Client: The target is a nuclear transport factor 2 family protein from Bacillaceae.

Target sequence: MKVSNVSNLVRQYFTAYETKNKKTLDVLLSENFQFNSPVDDHINKKAYLQRCWPSSKHIQAYDIQNLLADGNEAVIRYECWLKSGTSYRNMEYFKIVGDKIEEIDVYFGYDLRKEFFSSAEGGNDG

Starting minibinder: SKREKEIKELGELWAQRVAEAQKNLPPEDFEAIMKQFEKAAKKEGLEELFEEAKKNLKGMEKFLQELLKKVPNFEDYLIIAITR

Computed backbone of the complex, before any changes:
Amino acid sequence: MKVSNVSNLVRQYFTAYETKNKKTLDVLLSENFQFNSPVDDHINKKAYLQRCWPSSKHIQAYDIQNLLADGNEAVIRYECWLKSGTSYRNMEYFKIVGDKIEEIDVYFGYDLRKEFFSSAEGGNDG
Amino acid sequence: SKREKEIKELGELWAQRVAEAQKNLPPEDFEAIMKQFEKAAKKEGLEELFEEAKKNLKGMEKFLQELLKKVPNFEDYLIIAITR
């Protein structure tokens, strides 16, 4: 069934990150893979593995909140927990061609203009 | 030492990632990242390095290496703001 196959591929992608399994990730991504995020604009598989994969060592777990598949596409909403205990939330689009992930588009779930370092991190009260 | 080598490599990695963010993020979003860097720099006495960081890649490498030494949770911010 095509929809369940798409969902399985997406879940395997996140499991590869959780288990730090670069070999599995390489198998899941097509040779025509394209990755898009606010920081990485239309990068290919080689650039993606060099630039983005290293962050996997910091990831404790993904808490998948929604995974919605239709045809050869999926959208996922998740919370990512870092080994430090900090977390963030994202949404990502996936396009599947054959049994491979052809495209991922990442949409950040936080406002970069928010105060990340506050006076509570050892600053004086203002 | 092992930690010193790790910090050097992380500074190089993250300086490159910041440069990619500068290229691709809307200017307002990148300015927000740089404002957080500036706040950290003021707190840690690194203002001179931060001014150099704004000018070139090697300056950013040195600045981030010092921040990573001084602020244990700084890499979390980099991950959240710049990666995936």

Consultant: Nothing here is measured in a lab; the structures and outcomes are all computed predictions.

Client: The first trial is R17L, in helix 1. The binder's Arg17 forms a salt bridge with target Asp40 and rests against target Arg51. Could this replacement cost the binder some grip?

Consultant: No, the predicted grip stays about as before. Leu17 still touches Arg51, while the salt bridge disappears and binder Thr83 leaves target Ser55. That bridge seems dispensable. The starting design remains the reference, meaning the best so far.

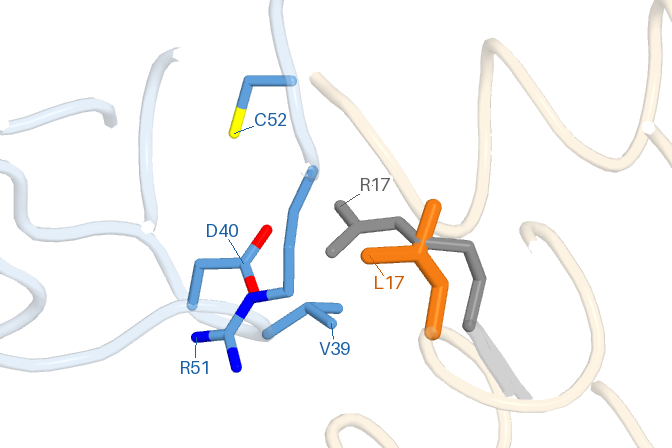
R17L, with the old side chain in gray, the new in orange, and target Val39, Asp40, Arg51 and Cys52 in blue. Each close-up shows one of several predicted models, with close polar atoms joined by dashes; the text follows the consensus of the predictions, so the two can differ.

Client: In helix 5, binder Tyr77 lies against target Phe116 and Phe117. Does Y77M strengthen the binder's hold?

Consultant: No, predicted binding gets weaker. The variant has no reliable pose, but a flexible methionine may be a poor substitute for a ring beside two phenylalanines.

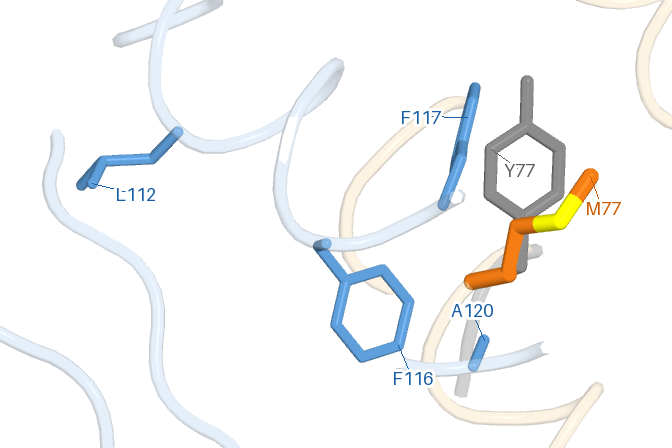
Y77M, with target Leu112, Phe116 and Phe117.

Client: Binder Lys39, in helix 2, makes a salt bridge with target Glu115. Does K39E lose or gain affinity relative to the reference?

Consultant: It loses predicted affinity. Its placement is uncertain, though reversing the charge would plausibly turn attraction to Glu115 into repulsion.

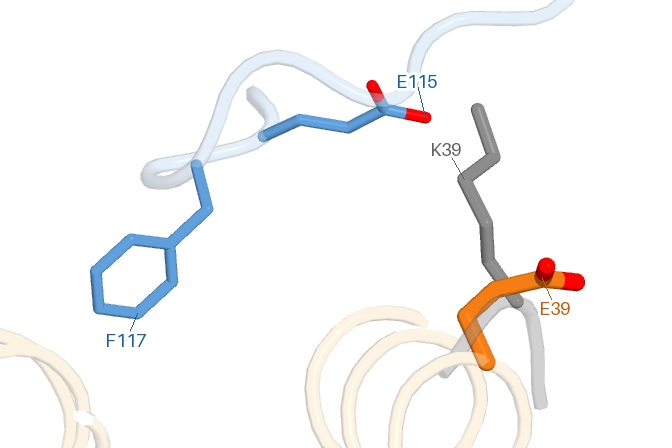
K39E, with target Glu115 and Phe117.

Client: In helix 5, binder Asp76 hydrogen-bonds to target Ser84 and Thr86. Assume D76V is introduced. Is binding predicted to drop?

Consultant: Yes, it is predicted to drop sharply, and no dependable pose emerges. Valine's side chain cannot accept hydrogen bonds from those two hydroxyls, which is a likely cause.

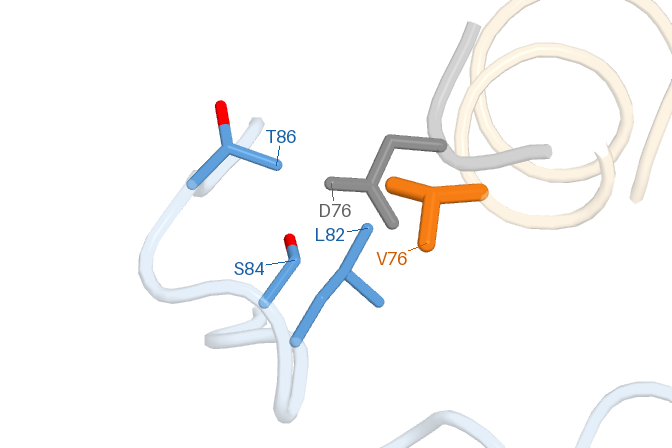
D76V, with target Leu82, Ser84 and Thr86.

Client: Binder Gln36, in helix 2, touches target Glu115 and hydrogen-bonds to the backbone of target Phe116 and Phe117. Is it correct that Q36E outperforms the reference?

Consultant: No, it underperforms in the prediction. Its contacts are unresolved, but glutamate gives up the amide's hydrogen-bond donor and would bring negative charge near Glu115. Either could hurt.

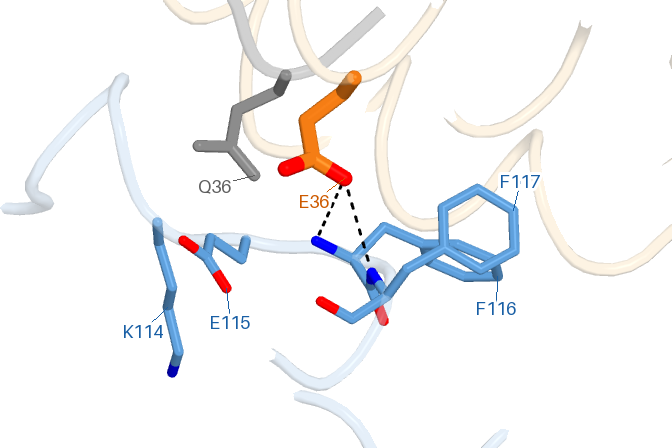
Q36E, with target Glu115, Phe116 and Phe117.

Client: On the same helix, binder Ala32 sits against target Arg113. Could A32Y cost some grip?

Consultant: Yes, the modelled grip loosens greatly. The binder cannot be placed with confidence; perhaps tyrosine is too bulky where this helix approaches the target's loop.

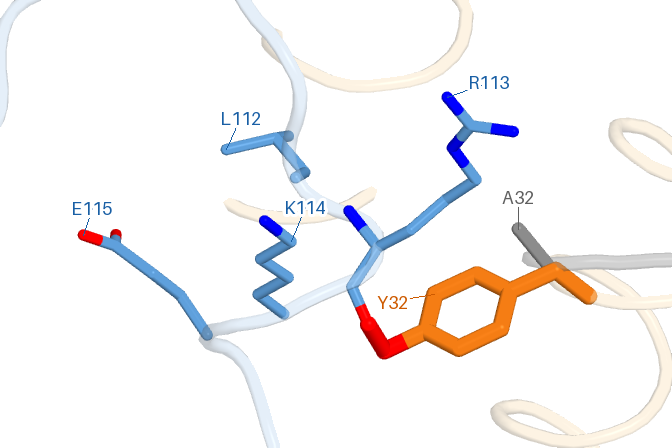
A32Y, with target Leu112, Arg113, Lys114 and Glu115.

Client: Binder Leu10, in helix 1, only grazes target Lys57. Does L10I strengthen the hold?

Consultant: No, computed binding gets weaker, with no trustworthy pose. So faint a contact does not explain the loss. Isoleucine branches close to the backbone and may suit the helix less well.

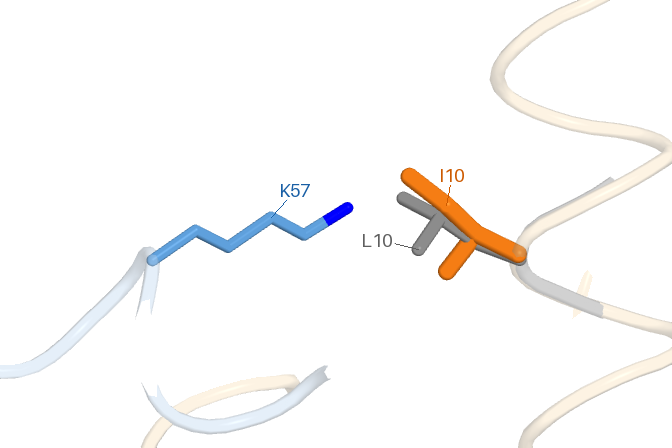
L10I laid onto the earlier design's pose, with target Lys57.

Client: Binder Asn73, in a loop, brushes target Phe117. Does N73G lose or gain affinity?

Consultant: It gains predicted affinity and becomes the reference, so Gly73 carries forward. The glycine only skims target Phe116 and Phe117, but binder Asp29 now meets target Leu112, and binder Gln36 adds a hydrogen bond to target Glu115. Glycine's backbone freedom may let the binder settle better against this target loop.

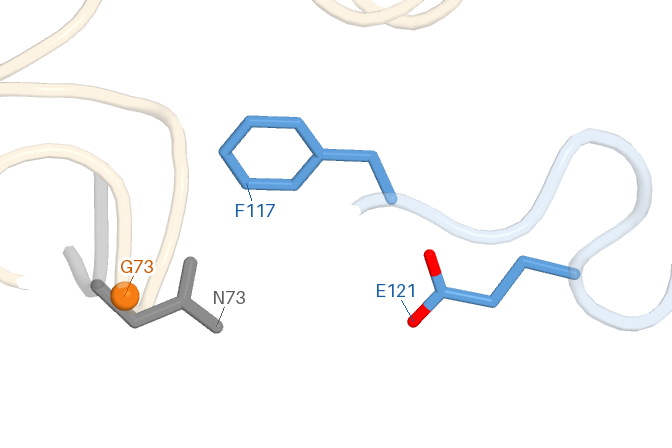
N73G, with target Phe117 and Glu121.

Client: Binder Phe74, in helix 5, leans on target Phe117. With F74V, is binding predicted to drop?

Consultant: Yes, it is predicted to drop. Val74 still reaches Phe117, but binder Gln36 loses its hydrogen bonds to target Glu115 and the Phe116 backbone. Although binder Arg84 gains polar contacts elsewhere, the smaller valine probably supports the target loop less well.

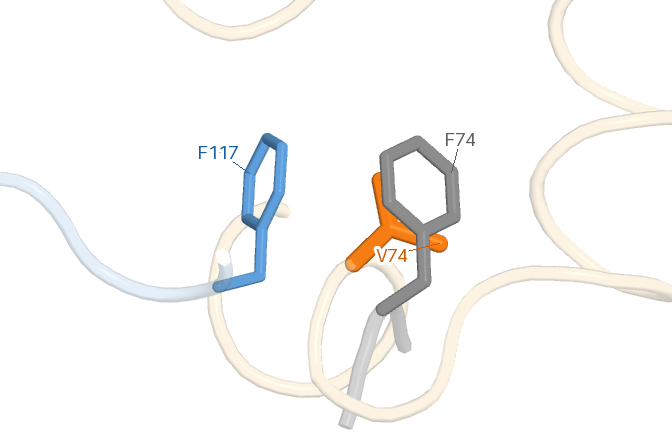
F74V, with target Phe117.

Client: The binder's terminal Arg84 lies against target Tyr88, Asn90, Phe108 and Tyr110, with a hydrogen bond to Asn90. Is it correct that R84L outperforms the reference?

Consultant: No, it is predicted to underperform. Leu84 makes only glancing contacts, including with Tyr88, Asn90 and Phe108. Despite its aromatic rings, this site may prefer a side chain with a polar tip.

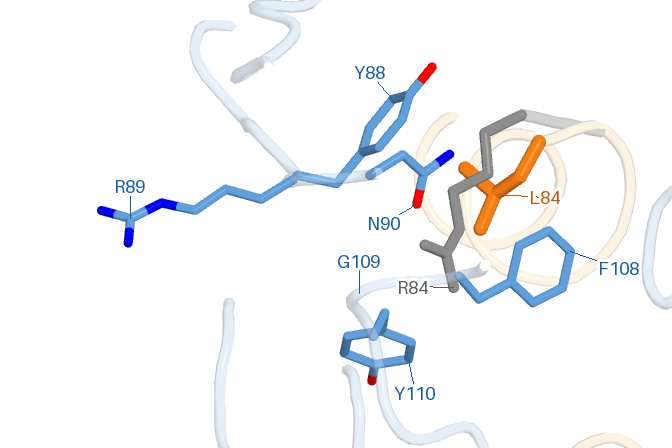
R84L, with target Tyr88, Asn90, Phe108 and Tyr110.

Client: In helix 1, binder Leu13 rests on target Pro54. Could L13Q cost some grip?

Consultant: Yes, the predicted grip loosens. Gln13 finds no stable partner on the target, and binder Arg84 rearranges its contacts. Proline's nonpolar ring probably favors a hydrophobic neighbor over an amide.

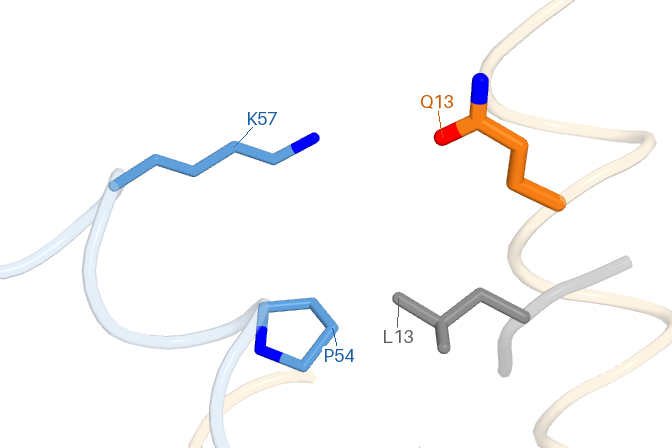
L13Q, with target Pro54 and Lys57.

Client: Binder Arg17 pairs with target Asp40, touches target Arg51 and, in this reference, hydrogen-bonds to the latter's backbone. Does R17F strengthen the hold?

Consultant: No, modelled binding gets weaker. Phe17 turns to target Val39 and Leu112, and the binder shifts position. Since leucine is tolerated in the starting design without the salt bridge, the ring's bulk and that shift are likelier causes than the lost charge.

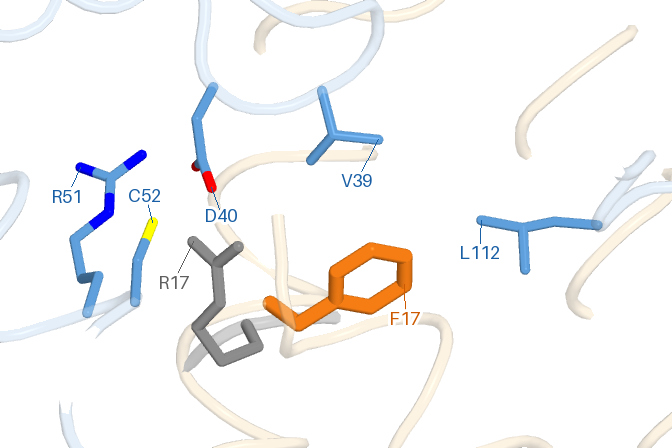
R17F, with target Val39, Asp40, Arg51 and Leu112.

Client: Back at binder Arg84, which bonds to target Asn90 among the aromatic rings, does R84Q lose or gain affinity?

Consultant: It gains computed affinity, and the reference now carries Gly73 and Gln84. Glutamine keeps the Asn90 hydrogen bond and contact with target Tyr88 and Phe108. Elsewhere, binder Trp14 reaches target His58, while binder Glu20 lets go of target Arg51. A shorter, neutral side chain may fit more easily while remaining polar.

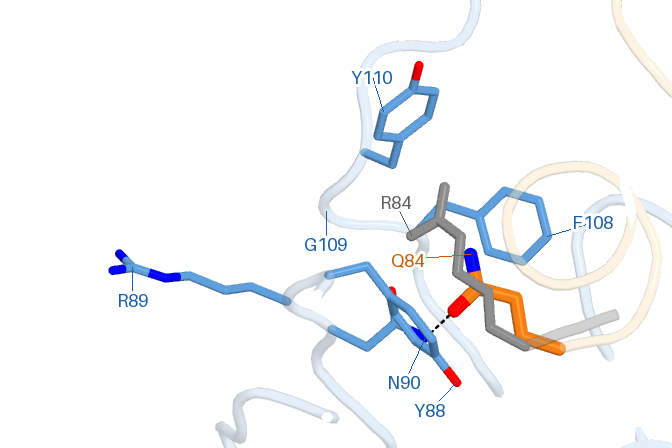
R84Q, with target Tyr88, Asn90, Phe108 and Tyr110.

Client: Binder Tyr77 still sits against target Phe116 and Phe117. Assume Y77F removes its hydroxyl. Is binding predicted to drop?

Consultant: Yes, it is predicted to drop. Phe77 keeps both partners, so the local contacts don't explain it. Binder Ile33 and Ala40 lose touch with target Leu112 and Phe117 respectively, suggesting that the hydroxyl helps position helix 2 indirectly.

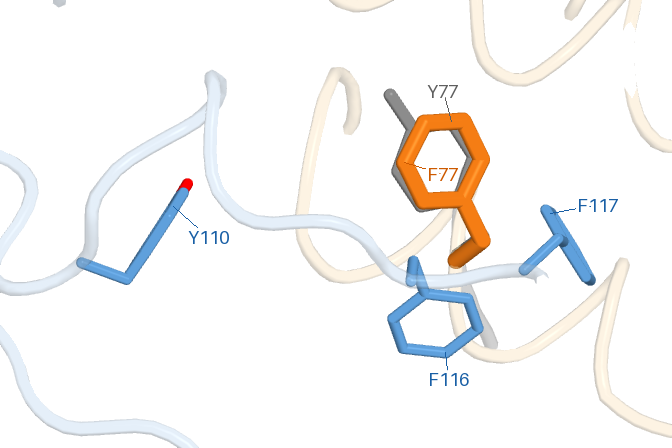
Y77F, with target Tyr110, Phe116 and Phe117.

Client: Binder Gln84 touches target Tyr88 and Phe108 and bonds to target Asn90. Is it correct that Q84V outperforms the reference?

Consultant: No, it is predicted to underperform by a wide margin. Val84 scarcely reaches those residues, and the hydrogen bond is gone. Valine is nonpolar like leucine and shorter still, so it probably matches neither the site's chemistry nor its depth.

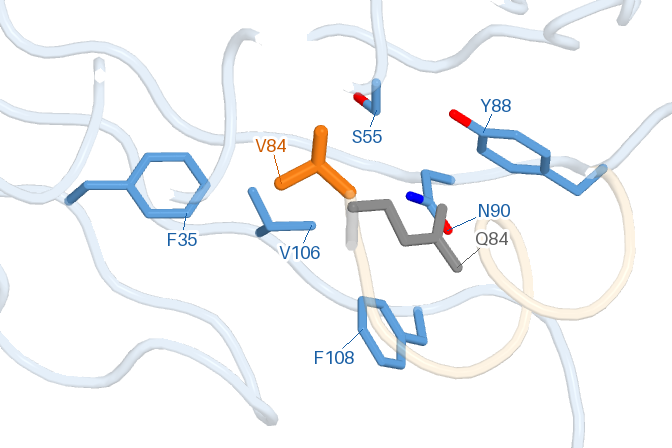
Q84V, with target Tyr88, Asn90, Val106 and Phe108.

Client: Binder Leu25, in the loop after helix 1, nestles against target Pro38, Val39 and Leu112. Could L25F cost some grip?

Consultant: Yes, the computed grip loosens. Phe25 keeps those partners and adds target Phe108, but binder Ala21 comes off Val39. The larger ring may prop the end of helix 1 away from the target.

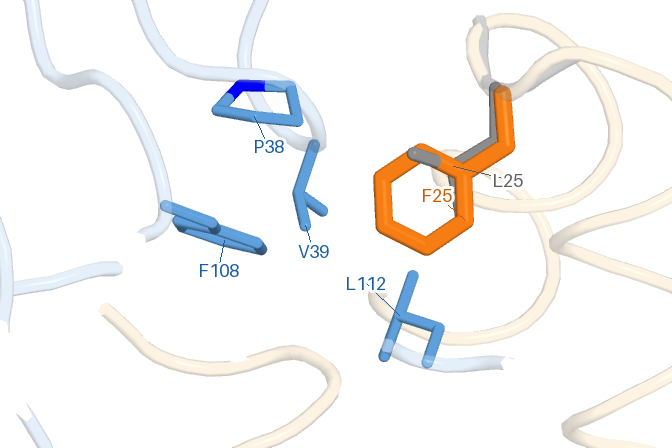
L25F, with target Pro38, Val39, Phe108 and Leu112.

Client: Returning to binder Leu13, against target Pro54, does the replacement L13F strengthen the hold?

Consultant: Yes, it strengthens predicted binding and joins Gly73 and Gln84 in the reference. Phe13 covers both Pro54 and target Arg51, and binder Glu20 recovers its salt bridge with Arg51, though some contacts lapse elsewhere. A broad nonpolar face seems to suit this patch, consistent with the loss from glutamine.

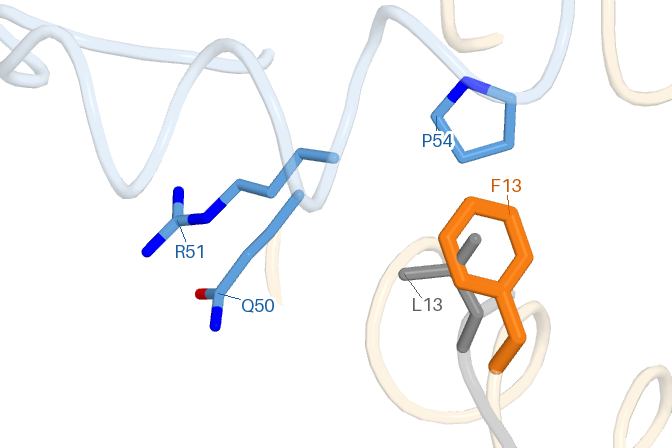
L13F, with target Gln50, Arg51 and Pro54.

Client: Suppose Y77D replaces the binder tyrosine lying against target Phe116 and Phe117. Is binding predicted to drop?

Consultant: Yes, it is predicted to drop steeply. Asp77 keeps Phe117 and hydrogen-bonds to target Ser118, but loses Phe116, while binder Ala32 and Ile33 leave target Leu112. The new polar bonds apparently cannot make up for tyrosine's packing.

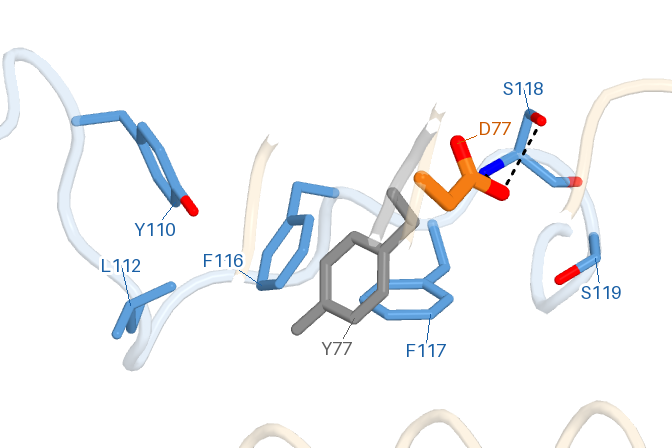
Y77D, with target Leu112, Phe116, Phe117 and Ser118.

Client: In the current reference, binder Gln84 rests only on target Tyr88. Is it correct that Q84R outperforms the reference?

Consultant: No, its predicted binding is far weaker. Arg84 keeps Tyr88 and adds target Phe108 and a hydrogen bond to target Asn90, so its own contacts don't explain the loss. However, binder Glu20 loses packing against target Arg51, as does binder Gln36 against target Glu115 and Phe116. Accommodating arginine may unsettle the rest of the interface.

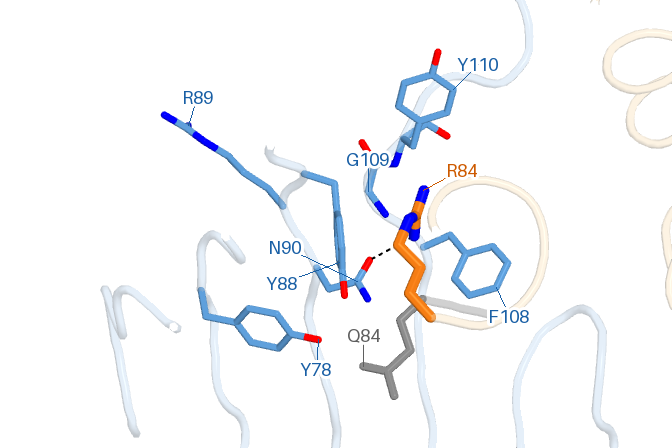
Q84R, with target Tyr88, Asn90 and Phe108.

Client: Which design is best overall?

Consultant: The one carrying L13F, N73G and R84Q. It is predicted to bind far better than the start, with a confidently modelled interface.

Final sequence: SKREKEIKELGEFWAQRVAEAQKNLPPEDFEAIMKQFEKAAKKEGLEELFEEAKKNLKGMEKFLQELLKKVPGFEDYLIIAITQ

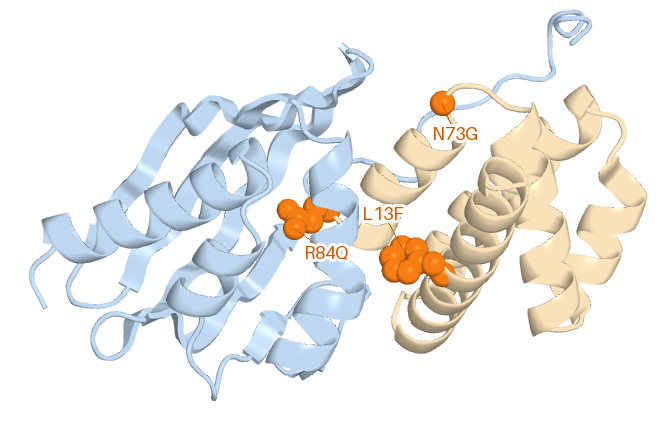
The whole final complex, with the target in pale blue, the binder in pale orange and the side chains that differ from the start as orange spheres.

Client: What does this target want from a binder?

Consultant: The predictions favor a close fit around the target loop from Leu112 to Phe117. On the binder, that means phenylalanine at 74 and tyrosine at 77 against the target's rings, a small alanine at 32, a neutral amide at 36 to bond with the loop's backbone, and lysine at 39 opposite target Glu115. Glycine at 73 helps, probably through flexibility.

Elsewhere they favor binder Phe13 over target Arg51 and Pro54, binder Leu25 against target Pro38 and Val39, and binder Asp76 as a hydrogen-bond partner for target Ser84. Beside target Tyr88, binder position 84 does best with neutral, polar glutamine.

They disfavor acids at binder positions 36, 39 and 77, bulky rings at 17, 25 and 32, and the aliphatic replacements tried at 10, 74, 76 and 84. Extra contacts at one residue, as with binder Phe25 or Arg84, can come with weaker predicted binding when other parts of the interface lose theirs.